# Minibinder variants against a TRM112-like protein

The target is the multifunctional methyltransferase subunit TRM112-like protein from Bacillariophyta.

Target sequence: MRILTHNYLQSNVKGTEKGYPLLIEPNRVVVEESPVNLSMLQTLLPKLDYSAIVQAARQLATYEDANEAFTVPDLPDLLPETLDDLFLTALYKFLFDLHVIEGHLVCPDTGRKFPIKEGVPNMILHEDEL

Starting binder sequence: SRRRRELDRILDAIENGDESAFDELESLKRRLGRRGFEEMGILYAALRNLFEIVQAAKRSGSEEAPDLAEIFSIFMEDIKKAFRKSLEEAEKEQ

Modelled complex:
């Protein structure tokens, strides 16, 4: 699961008020480097929930094995008014190149865990959760 | 499988801007019964929101439209994997 995709995922489990952002519990994270495209990121950024990106970065930064395979950017709490290339490059690599291949996504309201296996989150709800 | 090919066709149609393919996707999910219904639009809501962003940019002639279409294709890579996995899991529970 690319971190970019996480920004669009929301829980609809019964008893959920917002279900967003989902909490990330990583077990394995990999980097799949891609050519940096700052123009595309600048187009996309106003359409993302930036506070959810910051939360995801801080959750990944607390993961004990994070520093051996990948670097998590130290993102400001609020999107800067001036977006320099260093900030945009760090944000690009976090959103597009970083993949959670094993772990869980967790509903922030109910605690329901959605497993991530082989980079794919299983978001299937059971009948009693609808 | 037949349902895998149907899913792939539907998702490719969505990627290419066919709004009617969302009705086909919802129909496929409902025909999977309890398992398909159980995924109450977590992926569907994300997919529909991104689709509309791209289509709105195209309709307005926005210079952003090529970049948004590329971003949508990148999202579609992950979305397609997730829908294929959901279908695979639904078929195993027979």
């Amino acid at each position: 699961m690319r971190i970019l995709t996480h920004n669009y995922l929301q829980s609809n489990v019964k008893g959920t008020e917002k279900g967003y952002p989902l909490l990330i519990e990583p077990n394995r994270v990999v980097v799949e480097e891609s050519p940096v495209n700052l123009s595309m990121l600048q187009t996309l950024l106003p359409k993302l929930d930036y506070s959810a990106i910051v939360q995801a970065a801080r959750q990944l930064a607390t993961y004990e094995d994070a520093n051996e395979a990948f670097t998590v950017p130290d993102l400001p709490d609020l999107l800067p008014e001036t977006l320099d290339d260093l900030f945009l490059t760090a944000l690009y690599k976090f959103l597009f190149d970083l993949h959670v291949i094993e772990g869980h996504l967790v509903c922030p309201d109910t605690g329901r865990k959605f497993p991530i296996k082989e980079g794919v989150p299983n978001m299937i709800l059971h009948e009693d959760e609808l | 499988s037949r349902r895998r090919r149907e899913l792939d066709r539907i998702l490719d149609a969505i990627e290419n801007g066919d709004e009617s393919a969302f009705d086909e996707l919802e129909s496929l999910k409902r025909r999977l019964g309890r398992r398909g219904f159980e995924e109450m639009g977590i992926l569907y809501a994300a997919l529909r929101n991104l689709f509309e962003i791209v289509q709105a940019a195209k309709r307005s002639g926005s210079e952003e439209a090529p970049d948004l279409a590329e971003i949508f294709s990148i999202f579609m890579e992950d979305i397609k994997k997730a829908f294929r996995k959901s279908l695979e899991e639904a078929e195993k529970e027979q």

All structures and changes in binding described here are computed predictions, not measurements.

## 1. Asp67Lys

What Asp67Lys does to predicted binding is weaken it. In the starting design, which is the first template, Asp67 on binder helix 4 rests against target Thr43 and hydrogen bonds to it. The lysine variant cannot be placed reliably on the target, so there are no new contacts to explain the loss. The template stays unchanged.

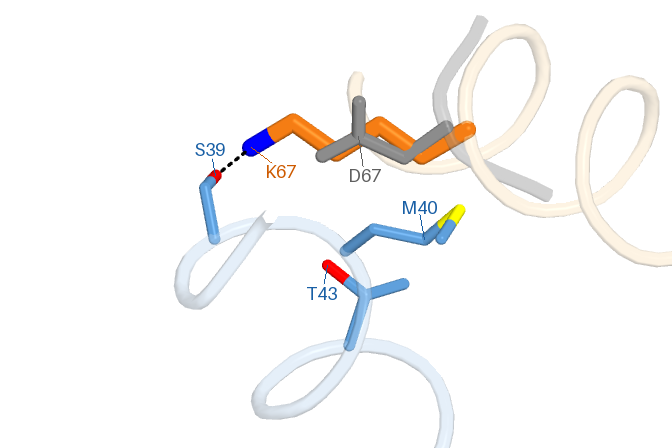
Asp67Lys, with the old side chain in gray, the new one in orange and target Ser39, Met40 and Thr43 in blue. Dashes in these pictures mark polar contacts in a single prediction; the text goes by what most predictions agree on, which may be fewer bonds.

## 2. Glu64Asn

Once Glu64Asn is made, the modelled interaction with the target is undermined. Glu64 on binder helix 4 lies against target Thr43. Asparagine keeps that contact and adds a hydrogen bond, but binder Leu68 loses touch with target Lys47. The lost packing, or the removal of a negative charge near that lysine, may outweigh the new bond. The template keeps Glu64.

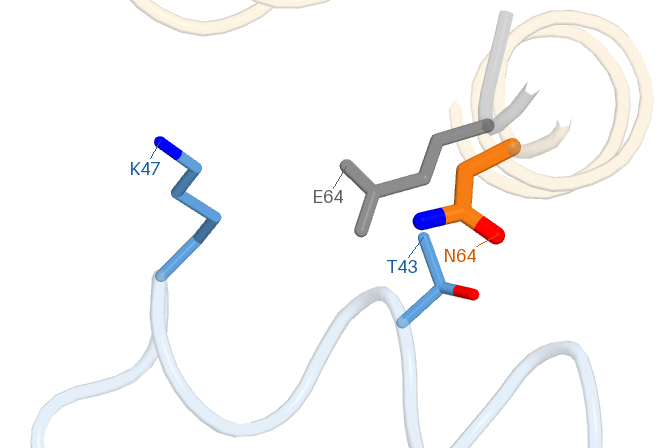
Glu64Asn beside target Thr43 and Lys47.

## 3. Asp67Leu

It would seem that Asp67Leu leaves predicted affinity about where it was. Leucine gives up the hydrogen bond to target Thr43 but still touches that residue and also reaches target Met40. Nonpolar packing plausibly makes up for the missing polar contact. The replacement is not carried forward.

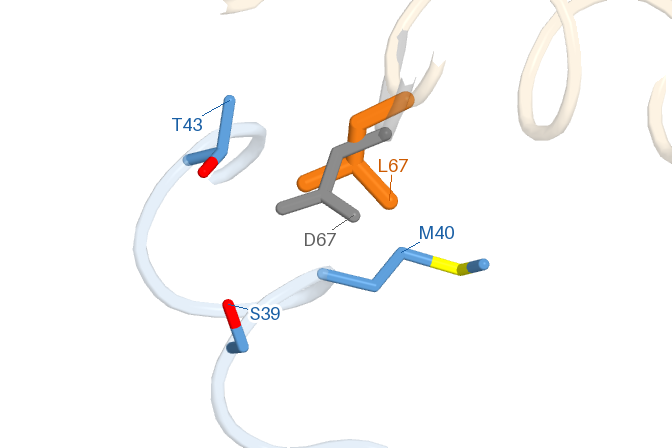
Asp67Leu with target Ser39, Met40 and Thr43.

## 4. Ile53Val

For Ile53Val, the predicted outcome is essentially no change in affinity. Ile53 on binder helix 3 leans on target Lys47, which valine, one carbon smaller, only grazes. Close packing at this spot therefore seems to contribute little. The template keeps Ile53.

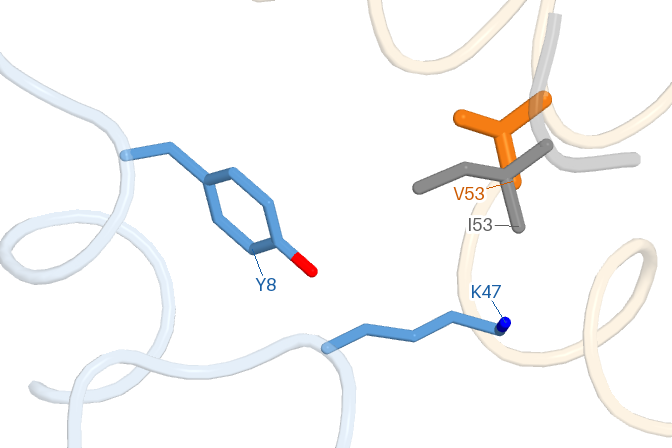
Ile53Val near target Tyr8 and Lys47.

## 5. Leu50Ala/Asp67Lys

The Leu50Ala/Asp67Lys variant is expected to gain affinity, and it becomes the template. On binder helix 3, Ala50 keeps leucine's contact with target Tyr8. On helix 4, Lys67 still lies against target Thr43, but the hydrogen bond from this position now goes to target Ser39. Elsewhere, binder Ile42 picks up target Phe114, and binder Leu43 picks up target Met123.

Asp67Lys alone is unfavorable in variant 1, so Leu50Ala makes the difference when lysine is present. A smaller side chain may let helix 3 settle more closely around target Tyr8. Leu50Ala is not tested alone, which leaves open whether the lysine adds anything to it.

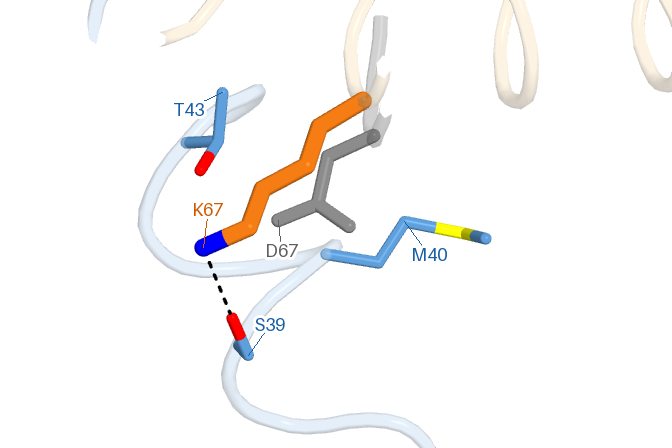
The Asp67Lys replacement of this pair, with target Ser39, Met40 and Thr43.

## 6. Phe75Ser

What Phe75Ser does to computed binding is weaken it severely. Phe75 on binder helix 4 sets its ring against target Thr5 and Tyr8, and with serine no dependable bound arrangement emerges. A small polar side chain probably cannot supply the broad nonpolar surface that the ring offers this target helix. The template keeps Phe75.

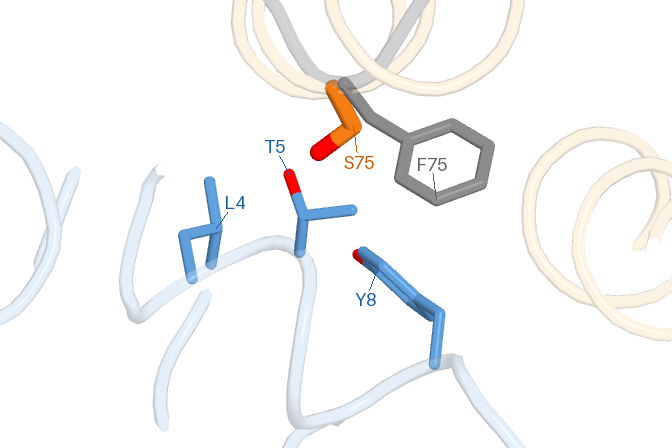
Phe75Ser facing target Leu4, Thr5 and Tyr8.

## 7. Lys67Arg/Asp78Pro

Once Lys67Arg/Asp78Pro is introduced, the predicted interaction is badly undermined. In the template, binder Lys67 hydrogen bonds to target Ser39 and touches Thr43, while binder Asp78 hydrogen bonds to target Thr5 and the backbone of target Arg2. The variant's position on the target is too uncertain to assign contacts.

Proline is the likelier cause, since it removes the carboxylate and tends to distort a helix, whereas arginine preserves lysine's charge. The two helix 4 replacements are not tested separately, however, and neither is kept.

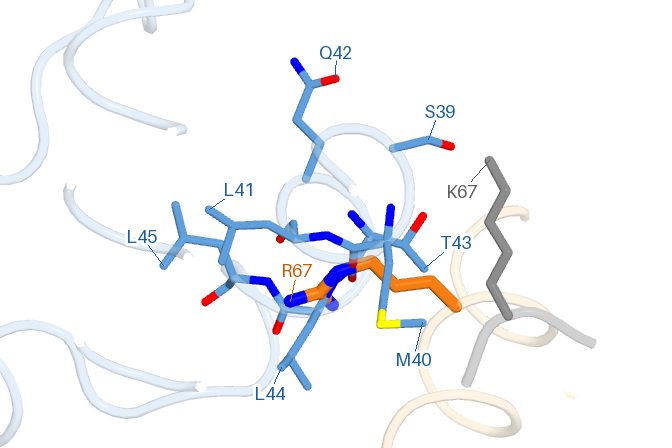
Lys67Arg, with the variant laid onto the template's pose beside target Ser39 through Leu45.

## 8. Asn49Lys

It would seem that Asn49Lys leaves predicted affinity much higher, and this variant becomes the template. Asn49 on binder helix 3 has no steady partner on the target, and lysine only brushes target Asn7 and Tyr8. Farther away, binder Glu38 gains contact with target Leu130, and binder Asp78 with target Met1. These modest changes do not readily explain so large a gain, although they could reflect a shift in how the whole binder sits.

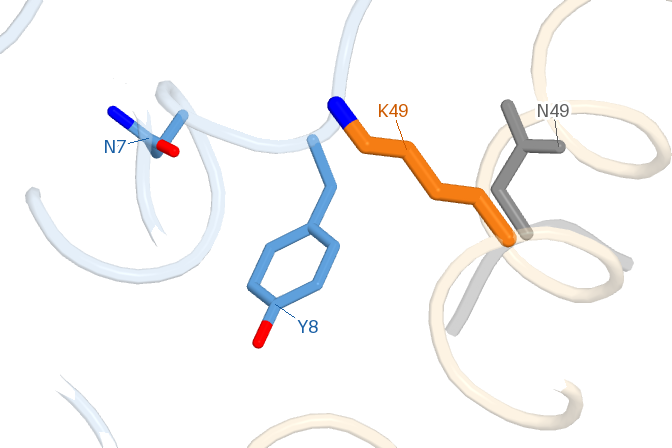
Asn49Lys next to target Asn7 and Tyr8.

## 9. Ala46Val/Phe75Asp

For Ala46Val/Phe75Asp, the predicted outcome is a large loss of affinity. Ala46 on binder helix 3 and Phe75 on helix 4 both meet target Tyr8, and Phe75 also meets target Thr5. The variant yields no trustworthy model of the complex.

Aspartate puts a charge where an aromatic ring sat, and the loss agrees with that of Phe75Ser. Valine might also crowd target Tyr8, so neither replacement can take the blame alone. The template stays unchanged.

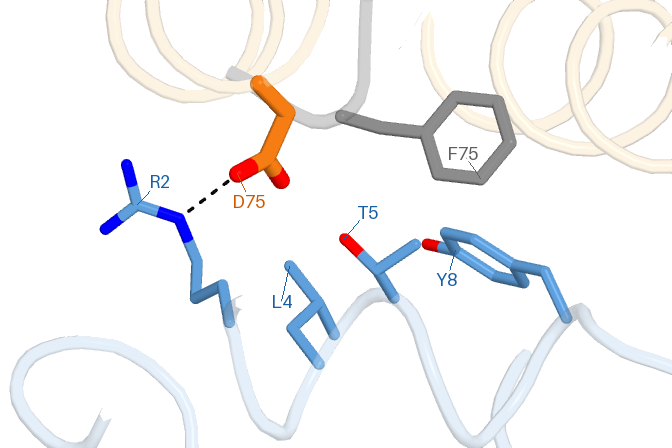
The Phe75Asp replacement of this pair, with target Arg2, Leu4, Thr5 and Tyr8.

## 10. Ile71Ala

The Ile71Ala variant is predicted to gain affinity, and it becomes the template. Alanine on binder helix 4 touches target Met40 and Leu44, as isoleucine does. Along the same helix, Leu68 now reaches target Leu44, Glu70 hydrogen bonds to target Asn37, and Asp78 forms a salt bridge with target Arg2. This spread of added contacts suggests that the branched isoleucine holds the helix slightly away from the target and that alanine lets it fit more snugly.

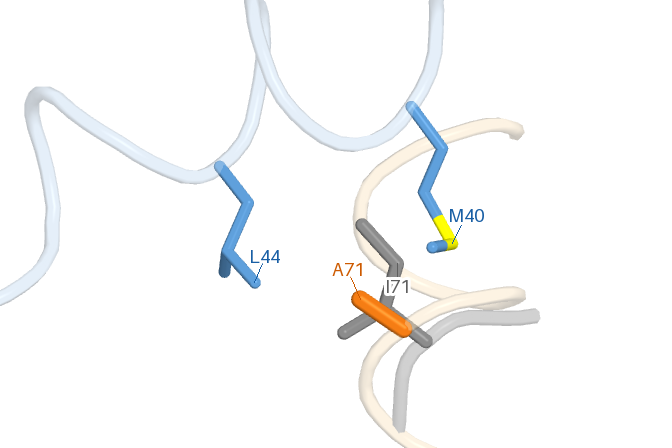
Ile71Ala against target Met40 and Leu44.

## 11. Ala82Ile

What Ala82Ile does to modelled binding is leave it roughly as is. Ala82 on binder helix 4 only skims target Val120 and Pro121, while isoleucine makes fuller contact with target Pro121 and Met123. The extra nonpolar packing on this loop brings no evident benefit, and the template keeps Ala82.

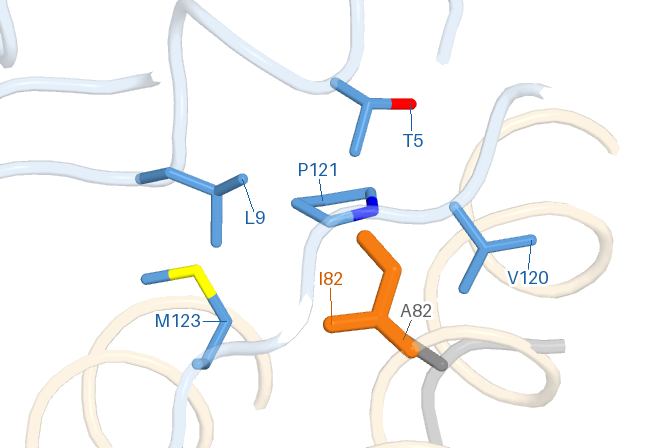
Ala82Ile among target Thr5, Leu9, Val120, Pro121 and Met123.

## 12. Ala82Val

Once Ala82Val is made, the predicted interaction is preserved at about the template's level. Like isoleucine, valine turns alanine's glancing contact into packing with target Pro121 and Met123. Binder position 82 appears to have room for a branched side chain without needing one. The replacement is not kept.

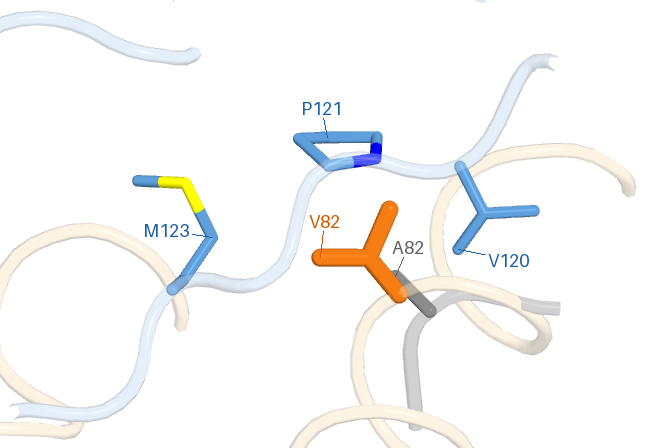
Ala82Val beside target Val120, Pro121 and Met123.

## 13. Ile42Leu

It would seem that Ile42Leu leaves computed affinity much where it was. Ile42 on binder helix 3 nestles against target Phe114, Met123 and Leu125, and leucine extends this patch to target Ser11 and Asn12.

Binder Ile74 gains a backbone hydrogen bond to target Arg2, and binder Lys85 a salt bridge to target Glu118. Meanwhile, binder Glu38 leaves target Leu130, and binder Asp78 loses its salt bridge to target Arg2. Gains and losses may cancel, and the template keeps Ile42.

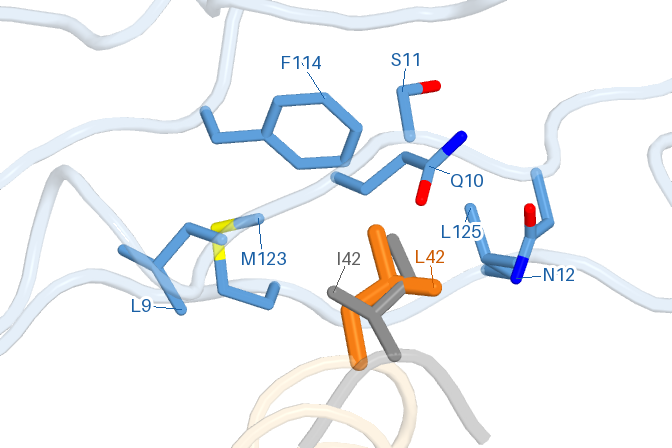
Ile42Leu with target residues including Ser11, Asn12, Phe114, Met123 and Leu125.

## 14. Ile42Gln

For Ile42Gln, the predicted outcome is little or no change in affinity. Glutamine keeps isoleucine's partners, adds target Ser11 and Asn12, and hydrogen bonds to the backbone of target Asn12 and Met123. The salt bridge from binder Asp78 to target Arg2 is lost. The new bonds may offset the cost of taking a polar amide out of water, allowing this site to accept polar as well as aliphatic side chains. The template stays unchanged.

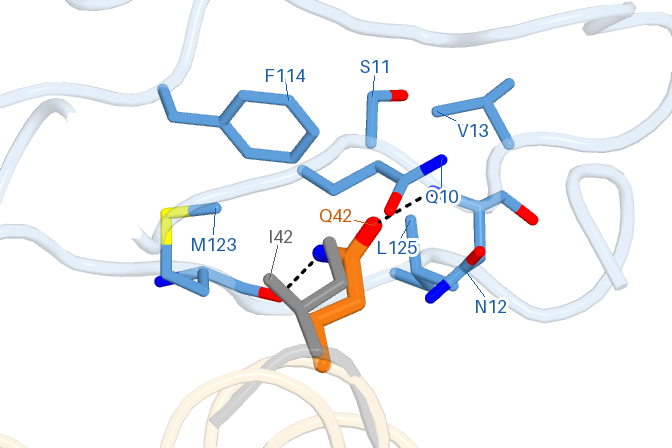
Ile42Gln near target Gln10 through Val13, Phe114, Met123 and Leu125.

## 15. Leu43Met

The Leu43Met variant is expected to keep roughly the template's affinity. Leu43 on binder helix 3 touches target Met123, whereas methionine lies against target Leu9. Target Arg2 gains a backbone hydrogen bond with binder Ile74 but loses its salt bridge with binder Asp78. Binder Glu38 and Ile42 part from target Leu130 and Phe114, respectively. The interface apparently tolerates this reshuffling, and the template keeps Leu43.

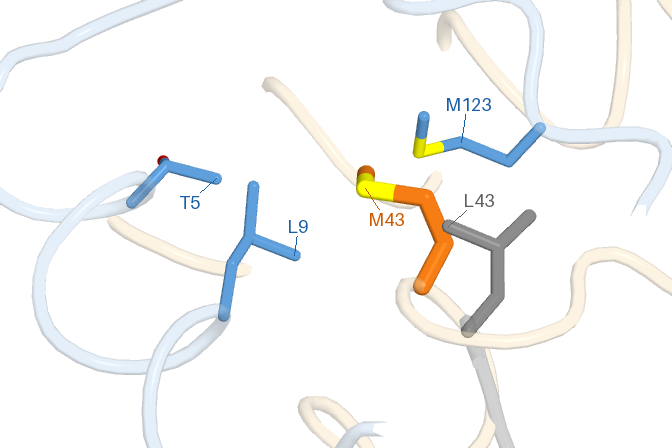
Leu43Met with target Thr5, Leu9 and Met123.

## 16. Glu89Met

What Glu89Met does to predicted binding is leave it about the same. At this position on binder helix 4, both glutamate and methionine rest against target Ile124, suggesting that the contact does not depend on charge. The replacement is not kept.

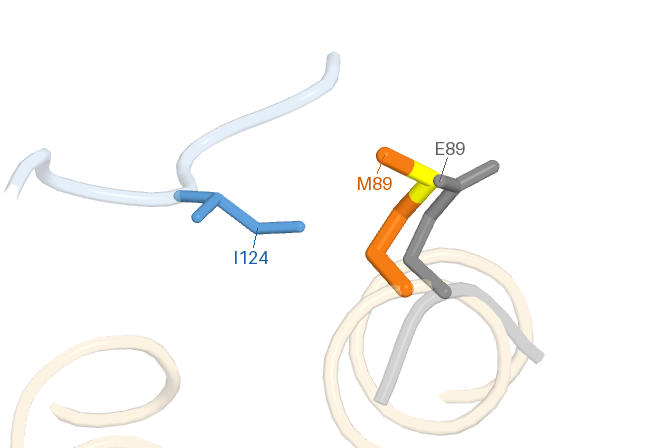
Glu89Met beside target Ile124.

## The resulting design

The best design in the series is variant 10, which carries Asn49Lys/Leu50Ala/Asp67Lys/Ile71Ala. Its predicted binding is far better than that of the starting design, and its interface is modelled with confidence.

Final binder sequence: SRRRRELDRILDAIENGDESAFDELESLKRRLGRRGFEEMGILYAALRKAFEIVQAAKRSGSEEAPKLAEAFSIFMEDIKKAFRKSLEEAEKEQ

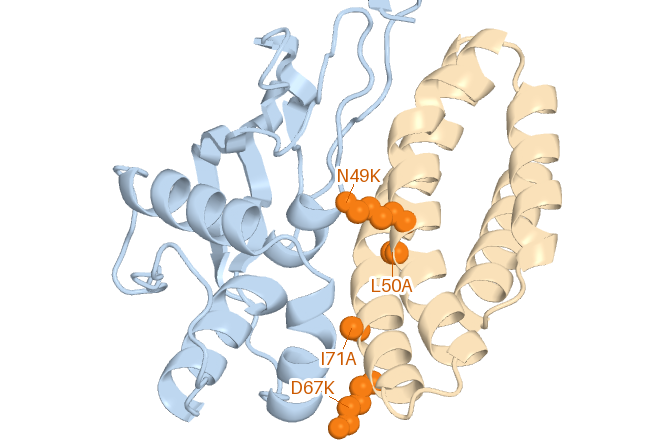
The whole final complex, with the target in pale blue, the binder in pale orange and the side chains that differ from the start as orange spheres.

## What this target wants from a binder

The predictions favor binder helices 3 and 4 fitting closely against the target's N-terminal region and its helix around Met40. An aromatic ring at binder position 75 covers target Thr5 and Tyr8. Acidic side chains at binder positions 77 and 78 pair with target Arg2, and nonpolar binder Ile74 lies against target Arg2, Met40 and Phe96, although positions 74 and 77 are not varied here.

Small side chains are favored at binder position 71, opposite target Met40 and Leu44, and at position 50, opposite target Tyr8, at least alongside binder Lys67. Lysine is strongly favored over asparagine at binder position 49, for reasons the contacts leave unclear. Binder positions 42, 43, 53, 82 and 89 accept the replacements tried, but added contacts there bring no clear predicted gain.

The predictions argue against serine at binder position 75, asparagine at 64, and lysine at 67 while Leu50 remains. Aspartate at 75 and proline at 78 also look risky, though each is tested only as part of a pair.